# Substitutions in a minibinder against adenine phosphoribosyltransferase

The target, *Clostridium kluyveri* adenine phosphoribosyltransferase: MNLQDNIRIVEGFPKKGISFKDITTLIRDKDAFKYAVDKIAGYLKDKNIDVVVGPEARGFLFGAPIAYTLGAGFVPVRKQGKLPYDTLSIKYDLEYGSDVLQIHKDAINKGDRVALVDDLLATGGTTSSVVKLIEQAGGEIVTIDFVIELTDLKGREKLKGYDVLSLIKYDI

The starting 64-residue binder: RERILRAFRESGDEEALEYFEEFLEWFDSYGGDDDDMAYYLPQFIRYFEKQGNYELAEALRRLQ

The predicted pose of the binder on its target:
């Protein structure tokens, strides 16, 4: 299956000169969505994953079904102020600004085997910060998994030393 | 984001700034992050080059 065919391109959205890659057509297609989830879950099945971590909001769309398929738990990562209760936070400098990411303080047990799942790898800045947050919580990153990778932005280099999977690669 | 917004503000082109401010309104409500912005930045550069705003396009290129 060629998953790239299920990504709708919307020219001129949200503004002139922008080409929006719409992943909702992939998610809506029952065969494509199942294939994407099963492909990543299949890669993870023998790795004893305790928890799948997914950043908001699009990481939730893939992370939760993958966790369910594996029989693992799911933990969201959210921007500051979105999670109630006690949180762990990381502040980080990104290529185009700074932000604070959070997980619940009790979401990761020390020694949990974690798969990190998101929709997009570009520069790897957000992902590397999520990795640090998970490790700060005591989790062990087993894999980092993406639907889409923008290879020319070299985000894999920020994730050197980790096992990184991506389903669709664009040379941009 | 803040560095990109600064480039638009310092350009002195009010139409370009309005363009980017409207994009950001959508981007924030969409839940965009730094990796999403990295996907859009080359497209801003190309768009403003085509519009003839070469100073803005170069300022944006320096942020890559």
């Amino acid at each position: 299956m060629n998953l790239q065919d299920n990504i709708r391109i919307v020219e001129g959205f949200p503004k002139k000169g922008i080409s929006f890659k719409d992943i909702t057509t992939l998610i809506r297609d029952k065969d494509a969505f199942k294939y994407a989830v099963d492909k990543i879950a299949g890669y993870l099945k023998d790795k004893n994953i305790d928890v799948v971590v997914g950043p908001e909001a699009r990481g939730f769309l893939f992370g939760a079904p993958i966790a369910y398929t594996l029989g693992a738990g799911f933990v969201p990562v959210r921007k500051q102020g979105k999670l109630p209760y006690d949180t762990l936070s990381i502040k980080y400098d990104l290529e185009y600004g700074s932000d604070v990411l959070q997980i619940h303080k009790d979401a990761i047990n020390k020694g949990d085997r974690v798969a990190l799942v998101d929709d997009l790898l570009a520069t790897g800045g957000t992902t590397s910060s999520v990795v640090k947050l998970i490790e700060q919580a005591g989790g062990e990153i087993v894999t980092i998994d993406f639907v889409i990778e923008l290879t020319d932005l070299k985000g894999r280099e920020k994730l050197k030393g980790y096992d990184v999977l991506s389903l669709i690669k664009y040379d941009i | 984001r803040e560095r990109i917004l600064r480039a638009f503000r310092e350009s002195g082109d009010e139409e370009a700034l309005e363009y980017f401010e409207e994009f950001l309104e959508w981007f924030d409500s969409y839940g965009g992050d730094d990796d999403d912005m990295a996907y859009y930045l080359p497209q801003f550069i190309r768009y403003f080059e085509k519009q003839g705003n070469y100073e803005l396009a170069e300022a944006l290129r320096r942020l890559q």

The site included the target's F13 to K21 stretch, its Y92 to S98 segment, and the surface around R58, T123, L150 and I172. No design was made or assayed; all structures and outcomes were computed. Each round modified the current lead, initially the starting binder.

## Round 1: M to V at position 37, F to K at position 44

Combining V37 and K44 sharply worsened predicted binding. In the binder's third helix, M37 had rested against target Y96 and F44 against target I18. The variant could not be placed reliably, so lost hydrophobic packing was only a possible explanation.

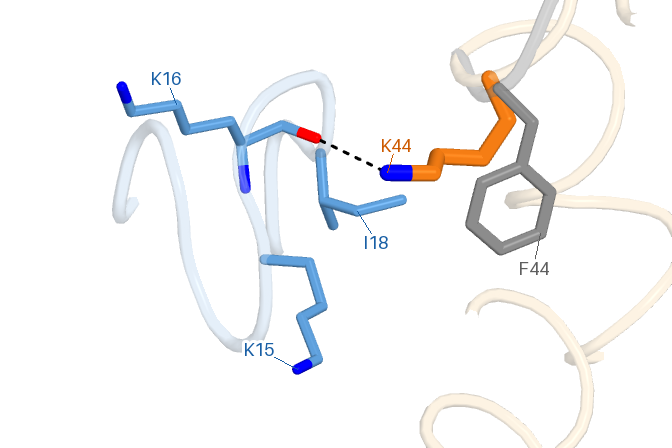
F to K at position 44 near target K15, K16 and I18, with the old side chain gray, the new orange and target residues blue. The close-ups each come from a single predicted structure, whose polar contacts are dashed; the description keeps to bonds found in a majority of the models.

## Round 2: D to K at position 34

With K34, modelled binding deteriorated. Binder D34 had touched target L94 and Y96 and hydrogen-bonded to the E95 and Y96 backbone. Lysine turned to target Y92 and D93, forming a salt bridge that apparently did not make up for the weakened hold on Y96.

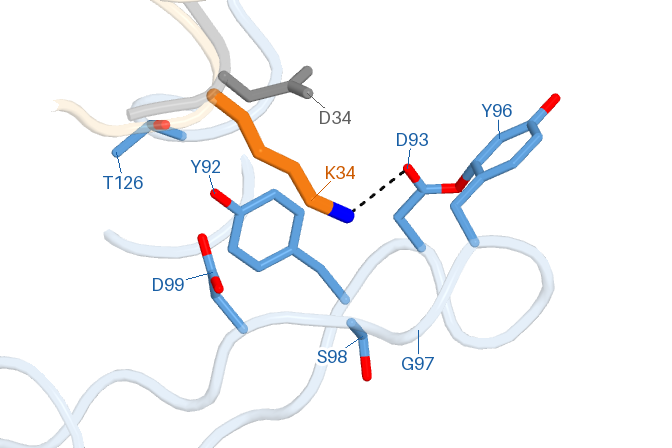
D to K at position 34, near target Y92, D93 and Y96.

## Round 3: P to V at position 42

V42 seemed to help predicted binding, and this design became the current lead. Proline had made no consistent target contact, whereas valine met target I172, and binder Y39 gained a hydrogen bond to target K21. Both the hydrophobic contact and removing a proline from the third helix may have contributed.

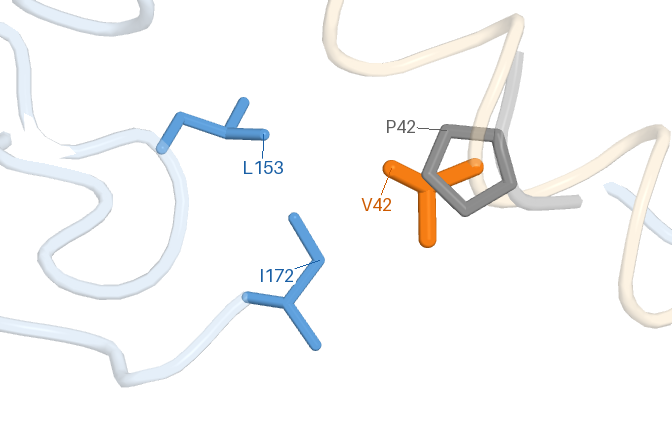
P to V at position 42, near target L153 and I172.

## Round 4: Q to K at position 43

Introducing K43 worsened predicted binding. Like glutamine, lysine lay against target I18, but it lacked the hydrogen bond to the target's S19 backbone. Glutamine's neutral amide probably suited this exposed strand better.

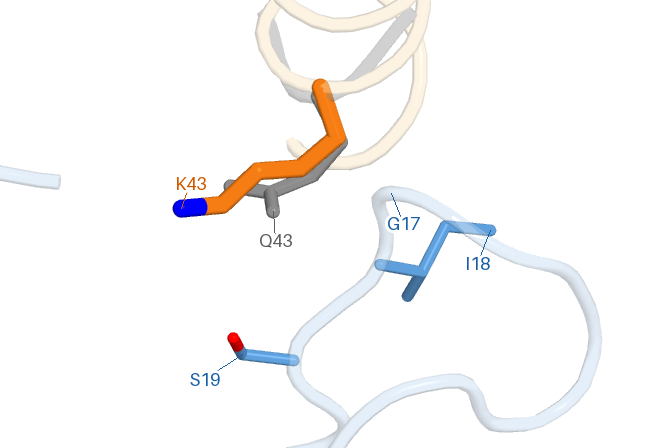
Q to K at position 43, near target G17, I18 and S19.

## Round 5: Q to L at position 64

With L64, computed binding fell below the current lead's. Both versions of the binder's last residue only grazed target Y96, so the contacts did not explain the decline.

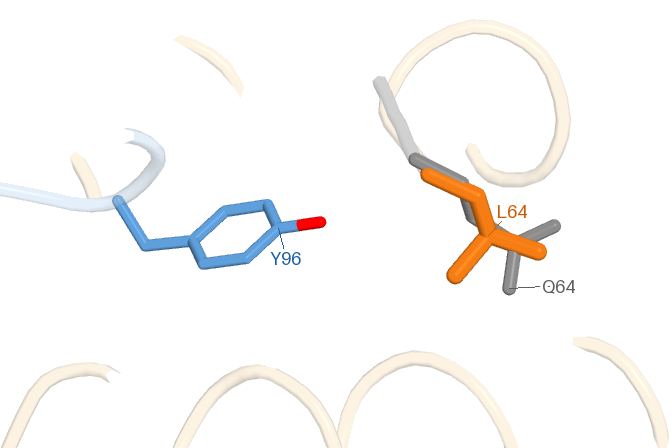
Q to L at position 64, near target Y96.

## Round 6: A to L at position 38

L38 appeared to hurt predicted binding badly. Binder A38 had sat against target Y96; leucine also reached target T123, while binder D34 lost its hydrogen bond to the Y96 backbone. The larger side chain probably crowded a tight space.

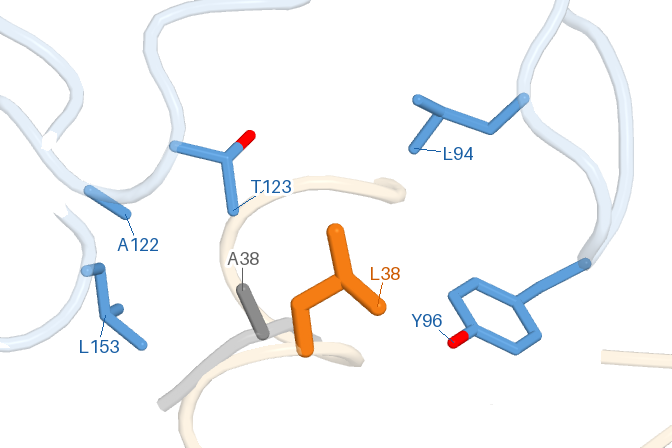
A to L at position 38, near target Y96, A122 and T123.

## Round 7: R to F at position 1, A to L at position 38

Pairing F1 with L38 greatly worsened predicted binding. Binder F1 kept arginine's backbone hydrogen bond with target Y96, while L38 again reached target T123 and binder D34 left Y96. Leucine alone had caused a large decline, and phenylalanine did not rescue it.

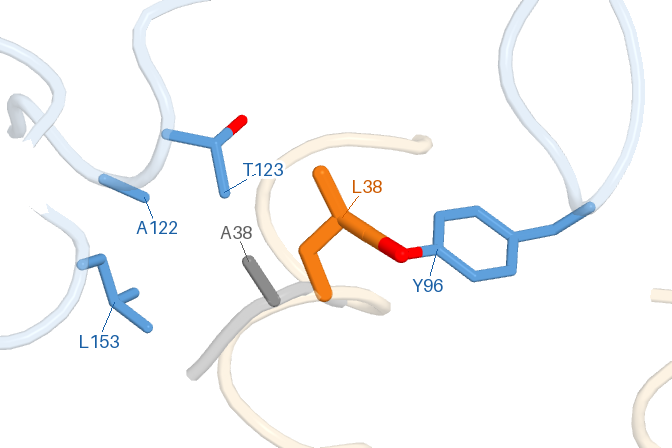
A to L at position 38, near target Y96, T123 and L153.

## Round 8: Y to F at position 47

With F47, modelled binding held steady, and the current lead was retained. Either ring lay against target K16 and G17, suggesting that the hydroxyl contributed little.

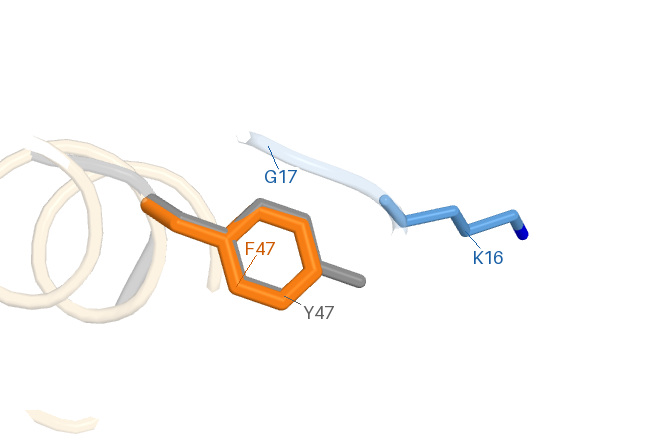
Y to F at position 47, near target K16 and G17.

## Round 9: L to K at position 63

K63 seemed not to matter for predicted binding and was not adopted. In the binder's last helix, the L63 backbone had hydrogen-bonded to target Y96, which lysine only brushed. That bond appeared dispensable.

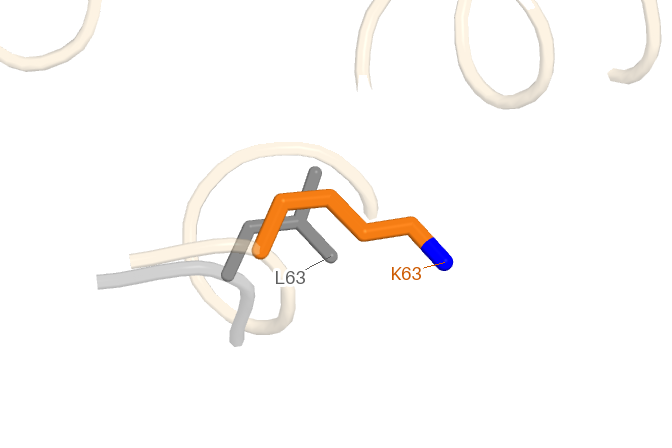
L to K at position 63, with no target residue close enough to draw.

## Round 10: Y to S at position 39, Q to K at position 43

Combining S39 and K43 worsened predicted binding substantially. Binder Y39 had hydrogen-bonded to target S19 and K21 and packed against L150 and I172; serine gave up the bonds and most of the packing. Binder K43 kept the S19 bond this time but approached the target's positive K21. The drop exceeded that for K43 alone, suggesting that tyrosine mattered.

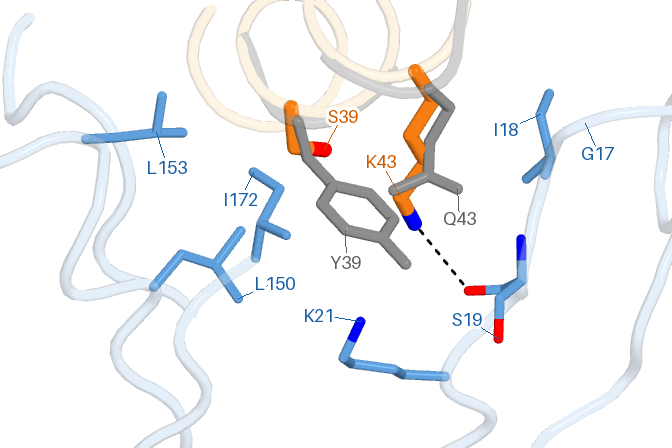
Y to S at position 39 and Q to K at position 43, near target S19, K21, L150 and I172.

## Round 11: Y to E at position 30, D to Q at position 33

With E30 and Q33, computed binding deteriorated markedly. Binder Y30, in the second helix, had covered target F20 and R58, whereas glutamate found no lasting partner. Binder Q33 removed a likely repulsion with target D118 but scarcely reached K79. Lost aromatic packing may have outweighed that relief, though neither substitution was tried alone.

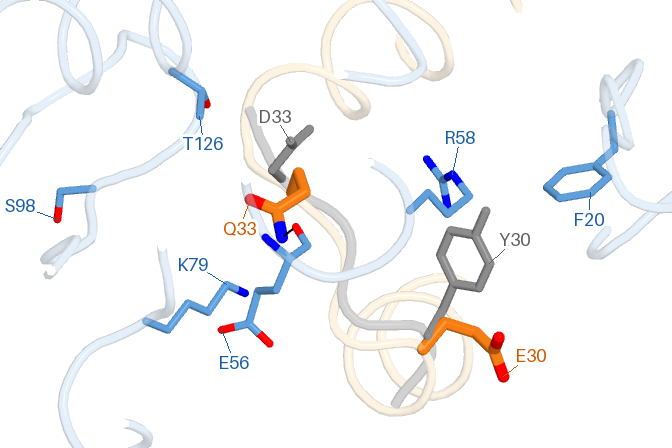
Y to E at position 30 and D to Q at position 33, near target F20, R58 and K79.

## Round 12: Y to W at position 39, Q to S at position 43

W39 with S43 seemed very harmful to predicted binding. Tryptophan spread across target K21, L120, I148, L150 and Y170 but lacked tyrosine's hydrogen bonds. Serine kept the target I18 contact and lost the S19 bond. Broader packing apparently could not replace these polar interactions.

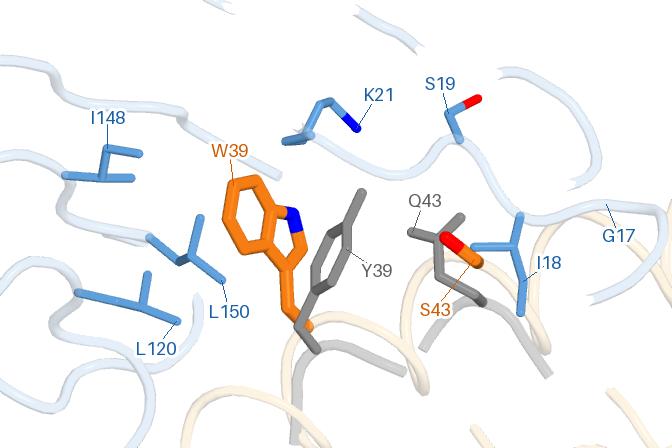
Y to W at position 39 and Q to S at position 43, near target S19, K21, L120 and L150.

## Round 13: G to K at position 32, M to L at position 37

Combining K32 and L37 sharply worsened predicted binding. Binder K32 kept the loop's backbone hydrogen bond to target K79, and L37 still met target Y96. However, the binder repositioned, its R1 and I4 leaving target Y96 and its W26 leaving target F20. Either substitution could have driven the movement.

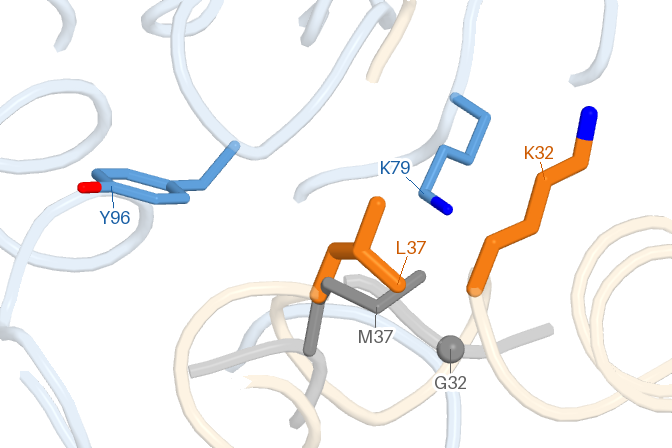
G to K at position 32 and M to L at position 37, near target K79 and Y96.

## Round 14: A to M at position 38, L to A at position 63

With M38 and A63, modelled binding fell far below the current lead's. Methionine met target T123 instead of Y96, and binder R1, I4 and A63 also lost contact with Y96. Since position 63 had tolerated lysine, bulk at 38 was the likelier cause.

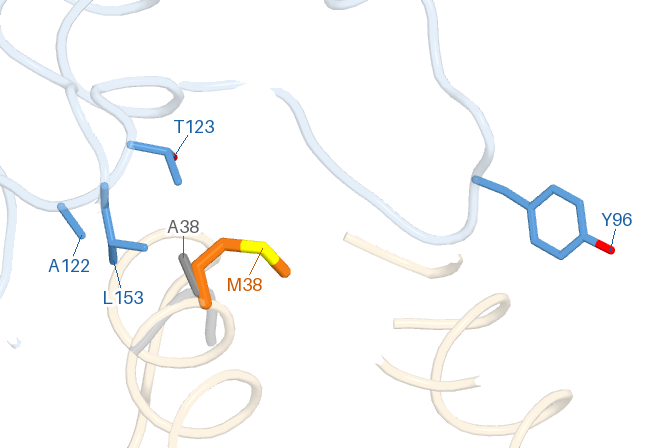
A to M at position 38, near target Y96, A122 and T123.

## Round 15: D to W at position 36, A to L at position 38

W36 with L38 appeared to hurt predicted binding severely. Tryptophan exchanged binder D36's salt bridge with target R58 for packing against K21, R58, L120 and I148 and a hydrogen bond to D119. Binder L38 again reached target T123, and its large cost alone left tryptophan's effect unresolved.

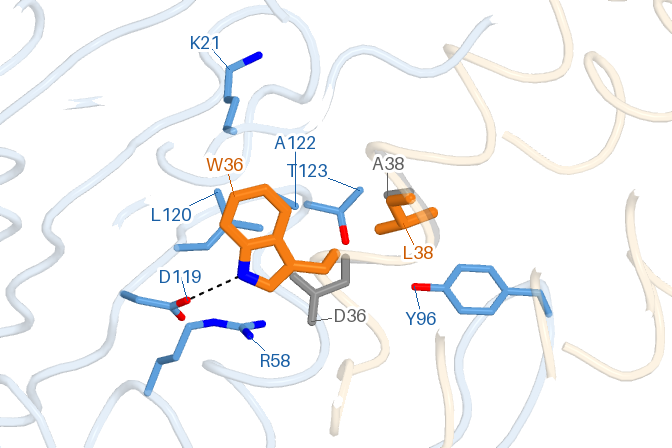
D to W at position 36 and A to L at position 38, near target R58, Y96, D119 and T123.

## Round 16: G to A at position 31, Y to I at position 40

Combining A31 and I40 greatly worsened predicted binding. Position 31 stayed marginal to target K79 and position 40 still met target I18, although binder D34 lost its bond to the target's Y96 backbone. These changes explained little; reduced loop flexibility or loss of the ring might have contributed.

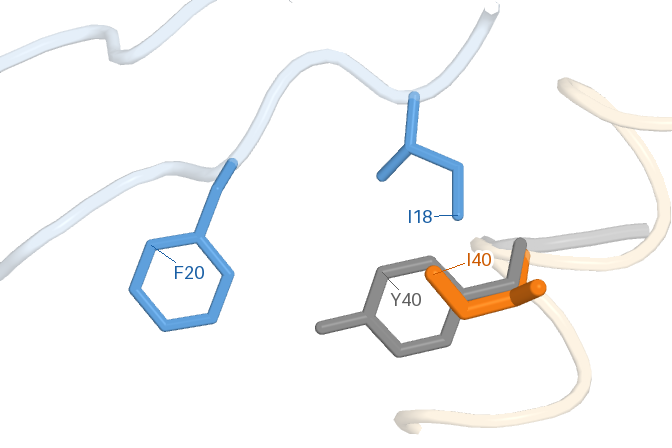
Y to I at position 40, near target I18 and F20.

## Round 17: G to F at position 32

With F32, computed binding deteriorated. The ring reached target F20 and R58 and the backbone bond to K79 survived, but binder Y30 left target R58 and binder F23 left target K15. As with lysine here, replacing glycine may have strained the loop.

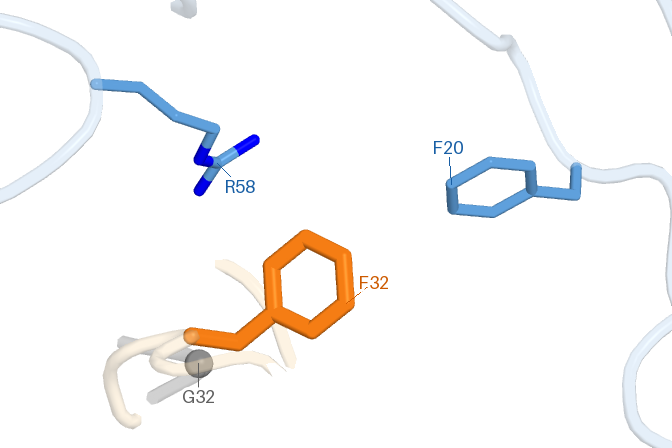
G to F at position 32, near target F20 and R58.

## Round 18: D to A at position 35, D to E at position 36

A35 with E36 seemed to help predicted binding, and this design became the current lead. Alanine surrendered binder D35's hydrogen bonds to target T123 and G124. The longer E36 kept the salt bridge with target R58 and also packed against it, while binder R3 gained contacts along target D93 to E95. Better reach or shedding a partly buried charge could explain the gain; neither substitution was isolated.

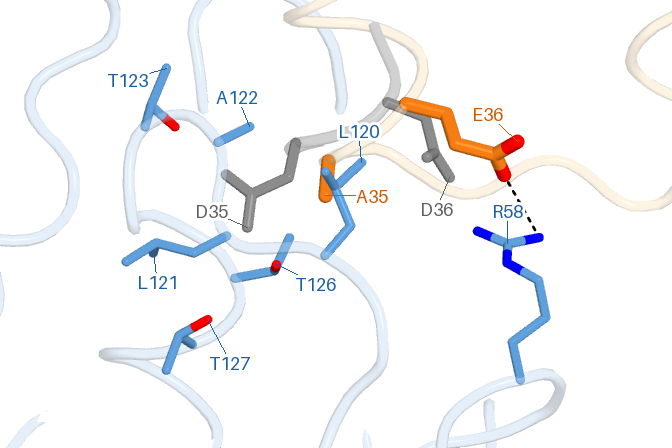
D to A at position 35 and D to E at position 36, near target R58, A122 and T123.

## Round 19: Q to F at position 43

Introducing F43 worsened predicted binding considerably. The ring lay along target G17, I18 and S19 but could not supply glutamine's hydrogen bond to the S19 backbone. Binder R3 also lost its salt bridges with target D93 and E95. Again, the amide appeared to suit this strand better.

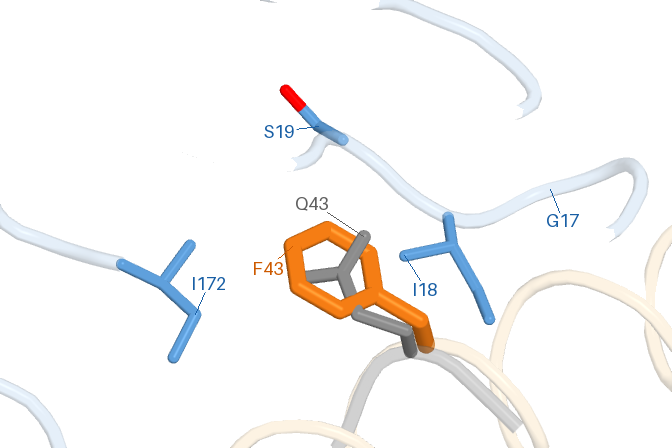
Q to F at position 43, near target G17, I18 and S19.

## The final design

The best design came from round 18 and carried P to V at position 42, D to A at position 35 and D to E at position 36. Its predicted binding was far better than the starting binder's, with a confidently modelled interface.

Final sequence: RERILRAFRESGDEEALEYFEEFLEWFDSYGGDDAEMAYYLVQFIRYFEKQGNYELAEALRRLQ

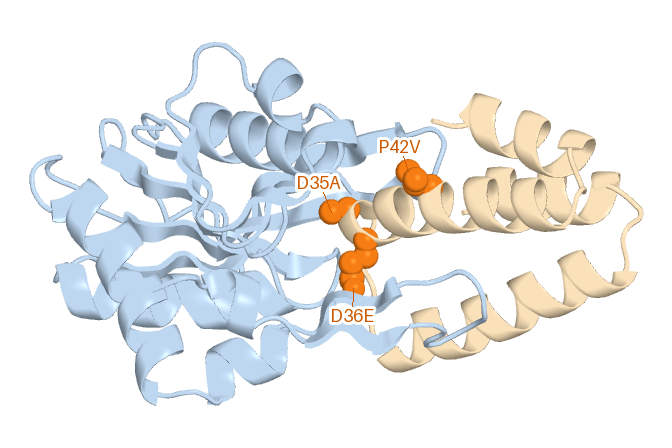
The final complex, with the target pale blue, the binder pale orange and side chains that differ from the start as orange spheres.

## What the predictions favored

Around target Y96, the predictions favored a small A38, an acidic D34 and hydrophobic neighbors I4 and M37, with binder R3 pairing with target D93 and E95. Along target F13 to K21, the interface rested on binder aromatics at 19, 23, 26, 30, 40, 44 and 47, most never varied alone, and on the Q43 amide. Binder Y39 combined hydrogen bonding with packing, and hydrophobic V42 suited target I172. Near target R58, binder E36 was favored together with the small, neutral A35.

The models argued against bulk at binder position 38, lysine at 34, lysine or phenylalanine at 43, leucine at 64, and replacing glycine at 32. Phenylalanine at 47 and lysine at 63 were tolerated. Larger side chains often touched more of the target yet lowered predicted binding, so the predictions favored residues that fitted the available space and preserved the hydrogen bonds to target S19 and K21.